A binder to this helix-turn-helix domain-containing protein from Neisseria had to solve a mixed chemical problem. The site combined helices bearing aliphatic and aromatic side chains with a long loop that offered backbone groups for hydrogen bonding, and charged residues lay among them.

Target sequence: MSVKNRLNQIKDLKFKTIKDFADAANLSYRTAQNYLSGDREPNLDSLNKICTHLSVNLNWLVSGVGKPFAVETSIPSENVLTVEEQKLLEQFSQLNCDGKAAIFSMLCALIPKSPNCAW

The starting binder was a nanobody, numbered here sequentially along its chain, as is the target: QVQLQESGGGLVQAGSSLRLACAATGSIFTIENMGWYRQAPGKQRGMVAIIFSNGGTLYADSVKGRFTISRDNAKNTVYLQMNSLKPEDTATYYCHADLSRYLGRLRYYYDYWGQGTQVTVSS

In silico complex, binder last:
Amino acid sequence: MSVKNRLNQIKDLKFKTIKDFADAANLSYRTAQNYLSGDREPNLDSLNKICTHLSVNLNWLVSGVGKPFAVETSIPSENVLTVEEQKLLEQFSQLNCDGKAAIFSMLCALIPKSPNCAW
Amino acid sequence: QVQLQESGGGLVQAGSSLRLACAATGSIFTIENMGWYRQAPGKQRGMVAIIFSNGGTLYADSVKGRFTISRDNAKNTVYLQMNSLKPEDTATYYCHADLSRYLGRLRYYYDYWGQGTQVTVSS
Repeated sequence: MSVKNRLNQIKDLKFKTIKDFADAANLSYRTAQNYLSGDREPNLDSLNKICTHLSVNLNWLVSGVGKPFAVETSIPSENVLTVEEQKLLEQFSQLNCDGKAAIFSMLCALIPKSPNCAW
Repeated sequence: QVQLQESGGGLVQAGSSLRLACAATGSIFTIENMGWYRQAPGKQRGMVAIIFSNGGTLYADSVKGRFTISRDNAKNTVYLQMNSLKPEDTATYYCHADLSRYLGRLRYYYDYWGQGTQVTVSS
């Protein structure tokens, strides 16, 4: 269970080249190459860059425990949201799981282009 | 309102194979990924295998080459084919799914876990 192997899986999962991986992680090409080959272990600064820029969970990267990726709700900046959108989000956030599911079910039925199933 | 139903666990001898299945049902919009985690007594829950919407996969080092994750998009089901089972594979296996849906410009993420299925591998 090694950091090198988990980094290579992330690279293979999300990128075509070492350069693309390095750019996304905000690492130099040479540094990324050394980490993927195992010639060098990432220091704390590099671990922070990798986890922050690729949304990777540190505990999984270091030890294999837990989920590999952080899951984030995408929230546009305040300048992008209308007043109505902001009000809707505030009210939606107060719903329990059943209430949120009911709203999603209604939207699925009302919006013709809304995805109605998974994948 | 999403349920994950696991099946296929059991007691087998070392060297045998098992196939786990996990079906996702309910109000599903988008599956980002689905997969399997396992937990043995006294251990933390660790990733076993994940399949992503783009078809990419991740495997724990200890199972790579022996386990294969696959999916059936029409049934919202993932499978874990477990070959060459070892006693150290003994654990409760949990299905997990990361889902998403859009609310306006906001992409909302949520997840579900199955109840777990026991896999026991005797020597």

Its framework and CDR2 lay against the target's Gln9, Leu13 and the stretch from Val65 to Phe69, while CDR3 followed the loop onward and reached Leu89 and Phe104. At each step, mutations were made in the parent sequence, the best design up to that point. All structures and effects described here are a structural model's predictions, plausible but untested by experiment.

## Step 1: L103E

L103E, in CDR3, left computed binding about the same. Neither leucine nor glutamate held a steady contact with the target, which probably explained why a new charge was tolerated. The parent sequence was kept.

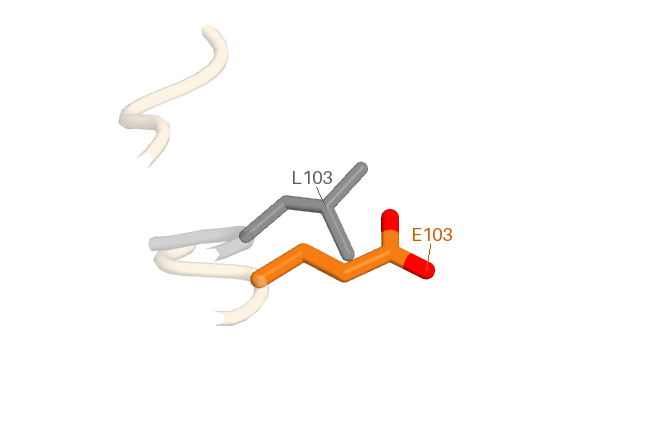
L103E with the old binder laid onto the new pose and no target residue close enough to draw; close-ups show old side chains gray, new ones orange and target residues blue. Here and below, any dashes link polar atoms that lie close in one sampled model; the text counts only contacts that most of the models share.

## Step 2: Y109I

Y109I, also in CDR3, was predicted to improve binding and was carried forward. Tyrosine had rested against the target's Val71, Glu72 and Thr73; isoleucine kept the first two contacts and formed a backbone hydrogen bond to Thr73. The binder's Tyr108 and Tyr110 gained packing with the target's Phe92 and Phe104, respectively. The smaller side chain may have let the loop settle more closely.

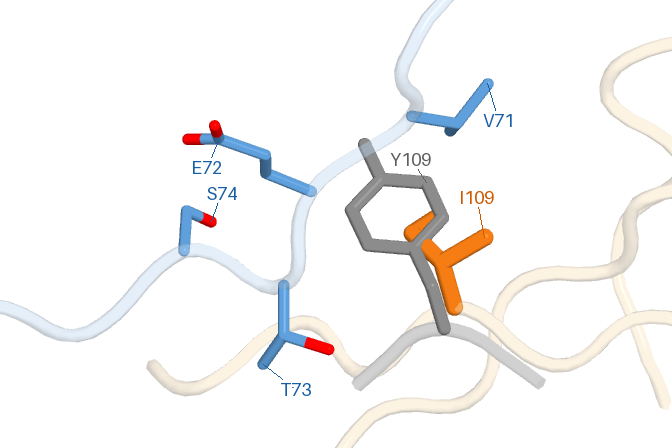
Y109I with target residues Val71, Glu72, Thr73 and Ser74.

## Step 3: R107H

With R107H in CDR3, the design ranked about level with the parent sequence, which stayed. Both residues made the same backbone-to-backbone hydrogen bond with the target's Ser74, a bond that needs no particular side chain.

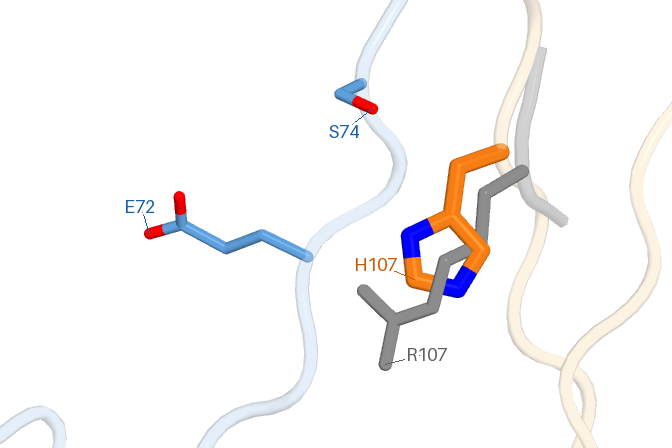
R107H with target residues Glu72 and Ser74.

## Step 4: L58V and R107K

Pairing L58V in CDR2 with R107K made the modelled interaction far weaker. Leucine had fitted against the target's Gln9, Leu13 and Pro68, whereas the shorter valine met only Trp60. Lysine lost the bond to the target's Ser74 and merely grazed Thr73. Either loss could have mattered, and both mutations were dropped.

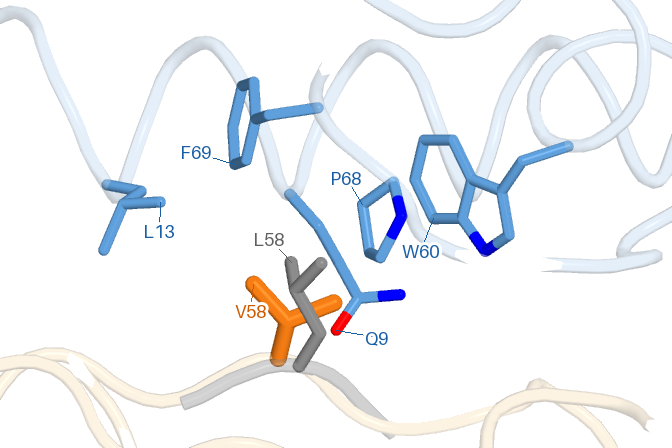
L58V with target residues Gln9, Leu13, Trp60, Pro68 and Phe69.

## Step 5: Y102L

Computed binding hardly moved with Y102L in CDR3, and it was not kept. Tyrosine had packed against the target's Pro115 and made a backbone hydrogen bond to Asn116; leucine only brushed Phe104. These contacts near the target's C-terminus seemed dispensable.

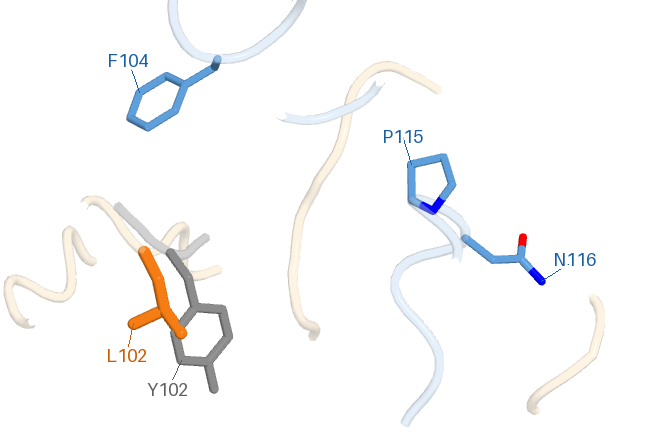
Y102L with target residues Phe104, Pro115 and Asn116.

## Step 6: D98E and Y110F

The CDR3 pair D98E and Y110F ranked lower and was discarded. Glutamate preserved the salt bridge with the target's Lys67, and phenylalanine stayed on Phe104 while adding Lys100. Elsewhere, the binder's Tyr37 and Met47 lost contacts with the target's Gly66 and Gly64, so a small displacement of the framework may have contributed.

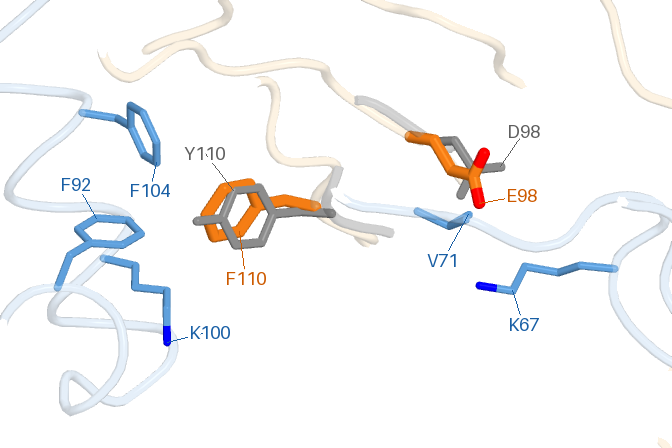
D98E and Y110F with target residues Lys67, Val71, Phe92, Lys100 and Phe104.

## Step 7: H96W and R107M

H96W and R107M, both in CDR3, made the design far less likely to bind, by the model, and were rejected. Histidine had lain against the target's Lys67 and arginine had bonded to the Ser74 backbone, but the variant could not be placed reliably. Crowding by tryptophan was one possible cause, untested on its own.

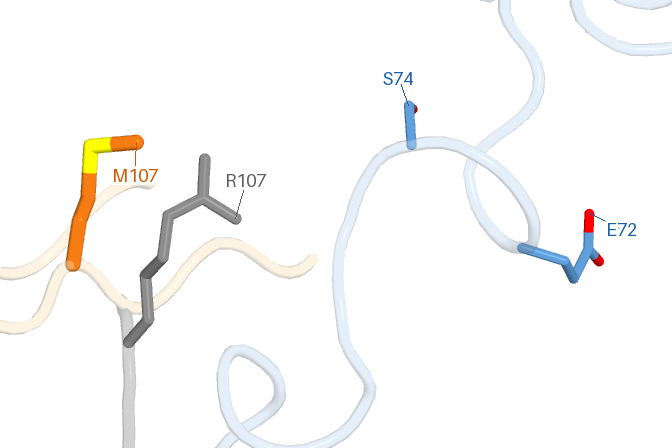
R107M with target residues Glu72 and Ser74.

## Step 8: L58Q and Y110M

Computed binding fell sharply with L58Q and Y110M, and neither was retained. No trustworthy binding arrangement emerged. Glutamine put a polar amide where leucine had met the target's Leu13 and Pro68, while methionine removed an aromatic partner of its Phe104. Either might have disrupted nonpolar packing.

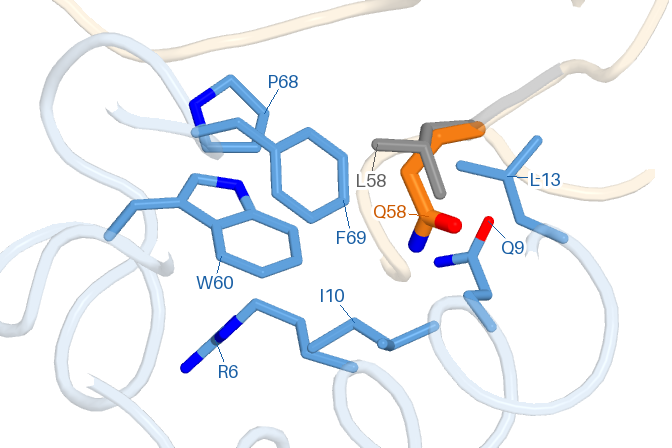
L58Q, laid onto the earlier design's pose, with target residues including Gln9, Leu13, Trp60 and Pro68.

## Step 9: I50M and Y102K

I50M in CDR2, together with Y102K, was predicted to impair binding, so the parent sequence stood. Methionine still touched the target's Pro68, but lysine lost tyrosine's contacts with Pro115 and Asn116. Step 5 had lost those without penalty, so the cause may have been the new charge, the more flexible methionine, or the framework's renewed loss of contact with the target's Gly64 and Gly66.

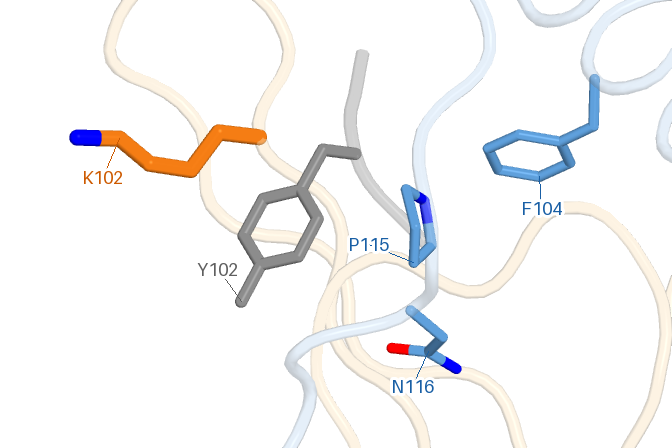
Y102K with target residues Phe104, Pro115 and Asn116.

## Step 10: F29W

F29W, in CDR1, made little difference to the ranking and was left behind. Phenylalanine had only skimmed the target's Asn116 and Ala118; tryptophan packed against Ala101 and Phe104 and bonded to the Ala118 backbone. The added contacts brought no clear predicted gain.

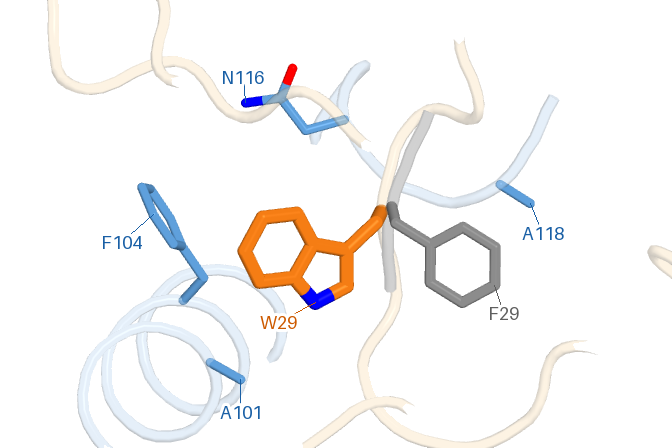
F29W with target residues Ala101, Phe104, Asn116 and Ala118.

## Step 11: R101L

The modelled interaction was essentially unchanged by R101L in CDR3, which was not adopted. Arginine and leucine both leaned on the target's Phe104, suggesting that the contact used arginine's hydrocarbon portion more than its charge.

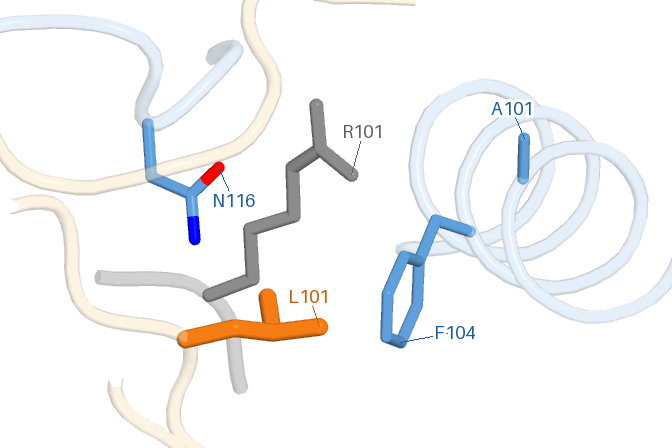
R101L with target residues Ala101, Phe104 and Asn116.

## Step 12: Y59M and L106F

Computed binding went up with Y59M in CDR2 and L106F in CDR3, and both entered the parent sequence. Methionine kept the backbone hydrogen bond to the target's Gln9. Phenylalanine retained leucine's contacts with the target's Ile75, Pro76 and Leu89 and also reached Leu81. Fuller coverage of this hydrophobic patch was a plausible explanation, though neither mutation was tested alone.

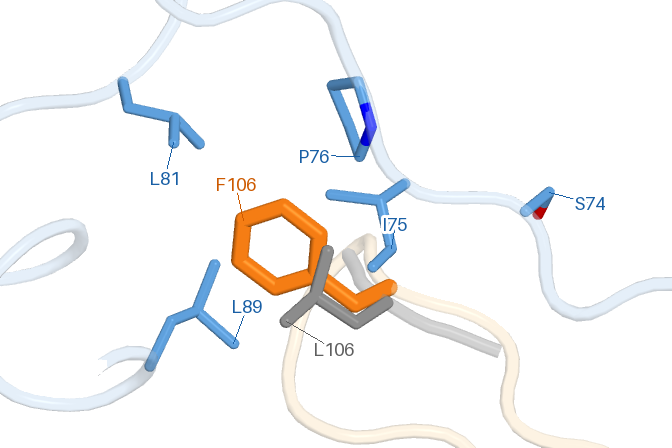
L106F with target residues Ser74, Ile75, Pro76, Leu81 and Leu89.

## Step 13: S27K and D111L

Combining S27K in CDR1 with D111L in CDR3 ranked far lower, and the pair was dropped. Lysine lost serine's faint contact with the target's Ser105. Leucine could not replace aspartate's salt bridge with the target's Lys67; the pose shifted, bringing it to Val80 and Gln86. The lost charge pair was the likelier cause, but was not isolated.

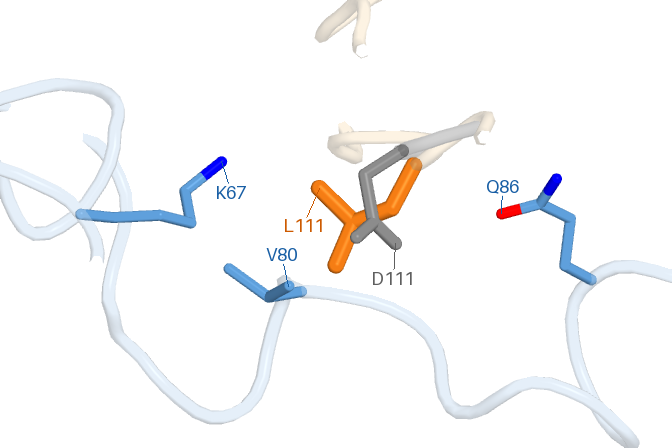
D111L with target residues Lys67, Val80 and Gln86, the old binder laid onto the new pose.

## Step 14: M34K and F52W

M34K in CDR1 and F52W in CDR2 greatly weakened the modelled interaction and were rejected. Binder position 34 had no steady target contact in either form, and tryptophan, like phenylalanine, met the target's Leu13 and Phe69. The contacts did not explain the fall. Position 34 usually faces the nanobody core, where lysine could be destabilizing.

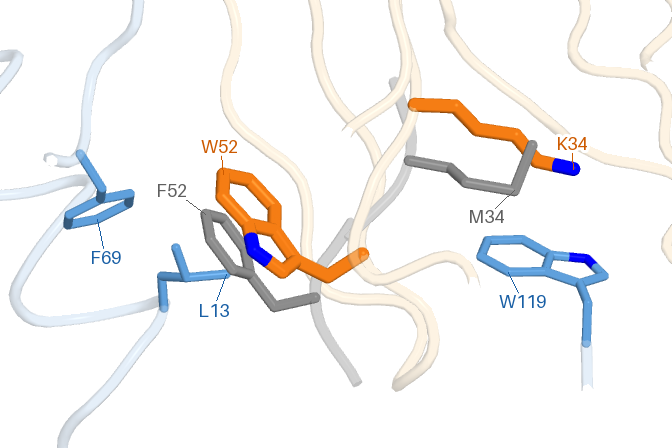
F52W and M34K with target residues Leu13, Phe69 and Trp119.

## Step 15: D98E

On its own, D98E was predicted to impair binding, and aspartate stayed. The salt bridge with the target's Lys67 survived, but packing against Val71 vanished, as did the contact between the binder's His96 and that lysine. The extra methylene group apparently disturbed the local fit, and may also have contributed in step 6.

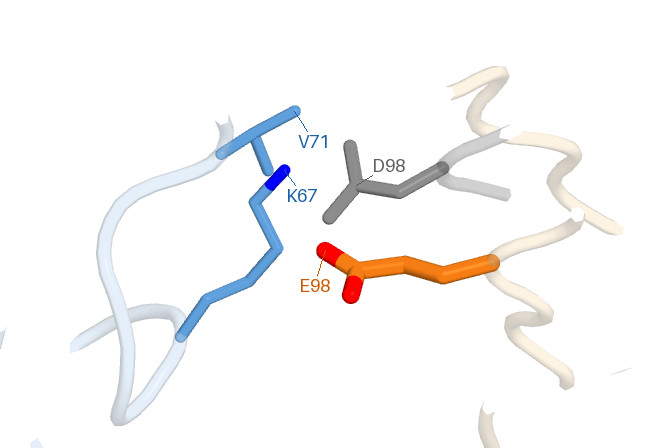
D98E with target residues Lys67 and Val71.

## Step 16: T30R and F52H

T30R in CDR1 with F52H left the design much less likely to bind, by the model, and neither was kept. Binder position 30 merely exchanged a glancing contact with the target's Ala118 for one with Pro115. Histidine still met the target's Leu13 and Phe69, but its polar ring may have suited them poorly. The binder's Met47 also lost its bond to the target's Gly64.

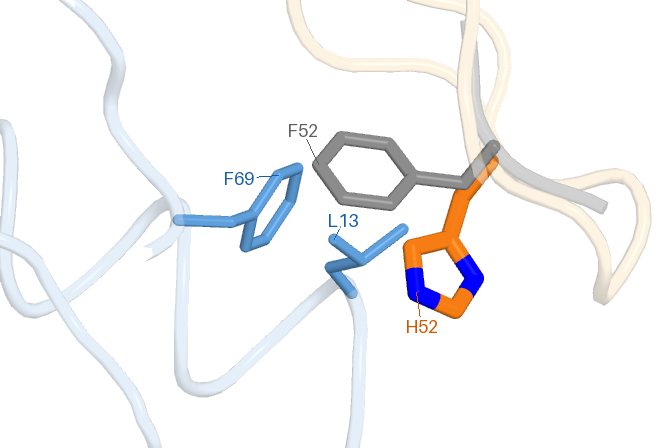
F52H with target residues Leu13 and Phe69.

## Step 17: H96D

H96D ranked about the same as the parent sequence, which was retained. Histidine's packing against the target's Lys67 gave way to a salt bridge. With the binder's Asp98 and Asp111 already paired to that lysine, another carboxylate perhaps had little to add.

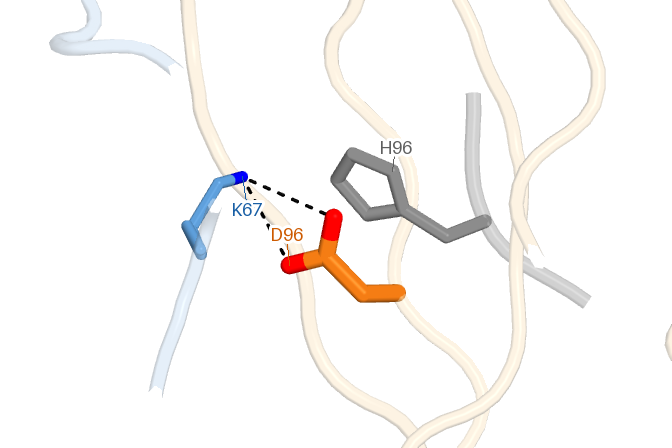
H96D with target residue Lys67.

## Step 18: I31F

I31F, in CDR1, sent computed binding far down and was discarded. Neither residue touched the target steadily, yet the pose shifted and the binder's Tyr37 left the target's Gly66. The effect was presumably indirect, perhaps through the shape of CDR1.

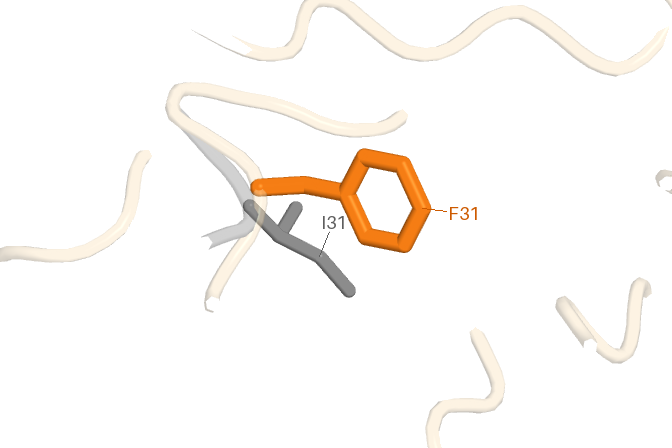
I31F with the old binder laid onto the new pose and no target residue close enough to draw.

## The resulting design and its site

The best design carried Y59M, L106F and Y109I. It ranked far higher than the start, and its predicted interface was moderately confident.

Final sequence: QVQLQESGGGLVQAGSSLRLACAATGSIFTIENMGWYRQAPGKQRGMVAIIFSNGGTLMADSVKGRFTISRDNAKNTVYLQMNSLKPEDTATYYCHADLSRYLGRFRYIYDYWGQGTQVTVSS

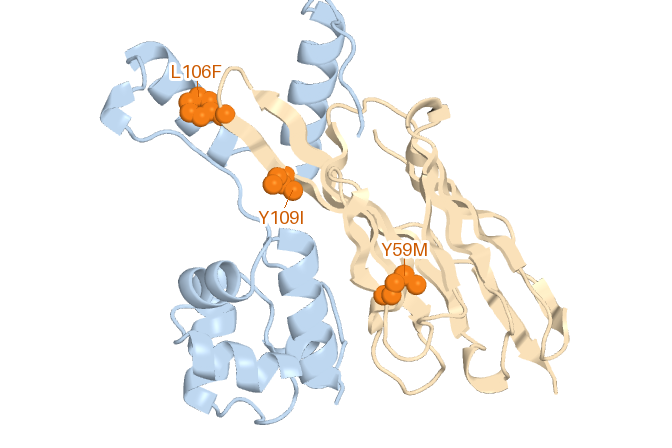
The whole final complex, with the target pale blue, the binder pale orange and the side chains that differ from the start as orange spheres.

The predictions favored acidic partners for the target's Lys67: aspartate rather than glutamate at binder position 98, and probably aspartate at 111. They favored isoleucine over tyrosine at binder position 109, beside the target's Val71. On evidence from paired mutations only, they also favored phenylalanine at 106 for the target's Ile75, Pro76, Leu81 and Leu89, and the binder's Phe52 and Leu58 for the nonpolar surface around the target's Leu13, Pro68 and Phe69.

The best design also kept the binder's Tyr108 and Tyr110 against the target's Phe104, along with backbone hydrogen bonds from binder positions 45, 47 and 107 to the target's Gly66, Gly64 and Ser74. Extra contacts from binder position 29 and a further acid at 96 earned nothing clear. The model argued against phenylalanine at binder position 31 and, less directly, against lysine at 34, tryptophan at 96, and resizing or adding polarity at 52 and 58.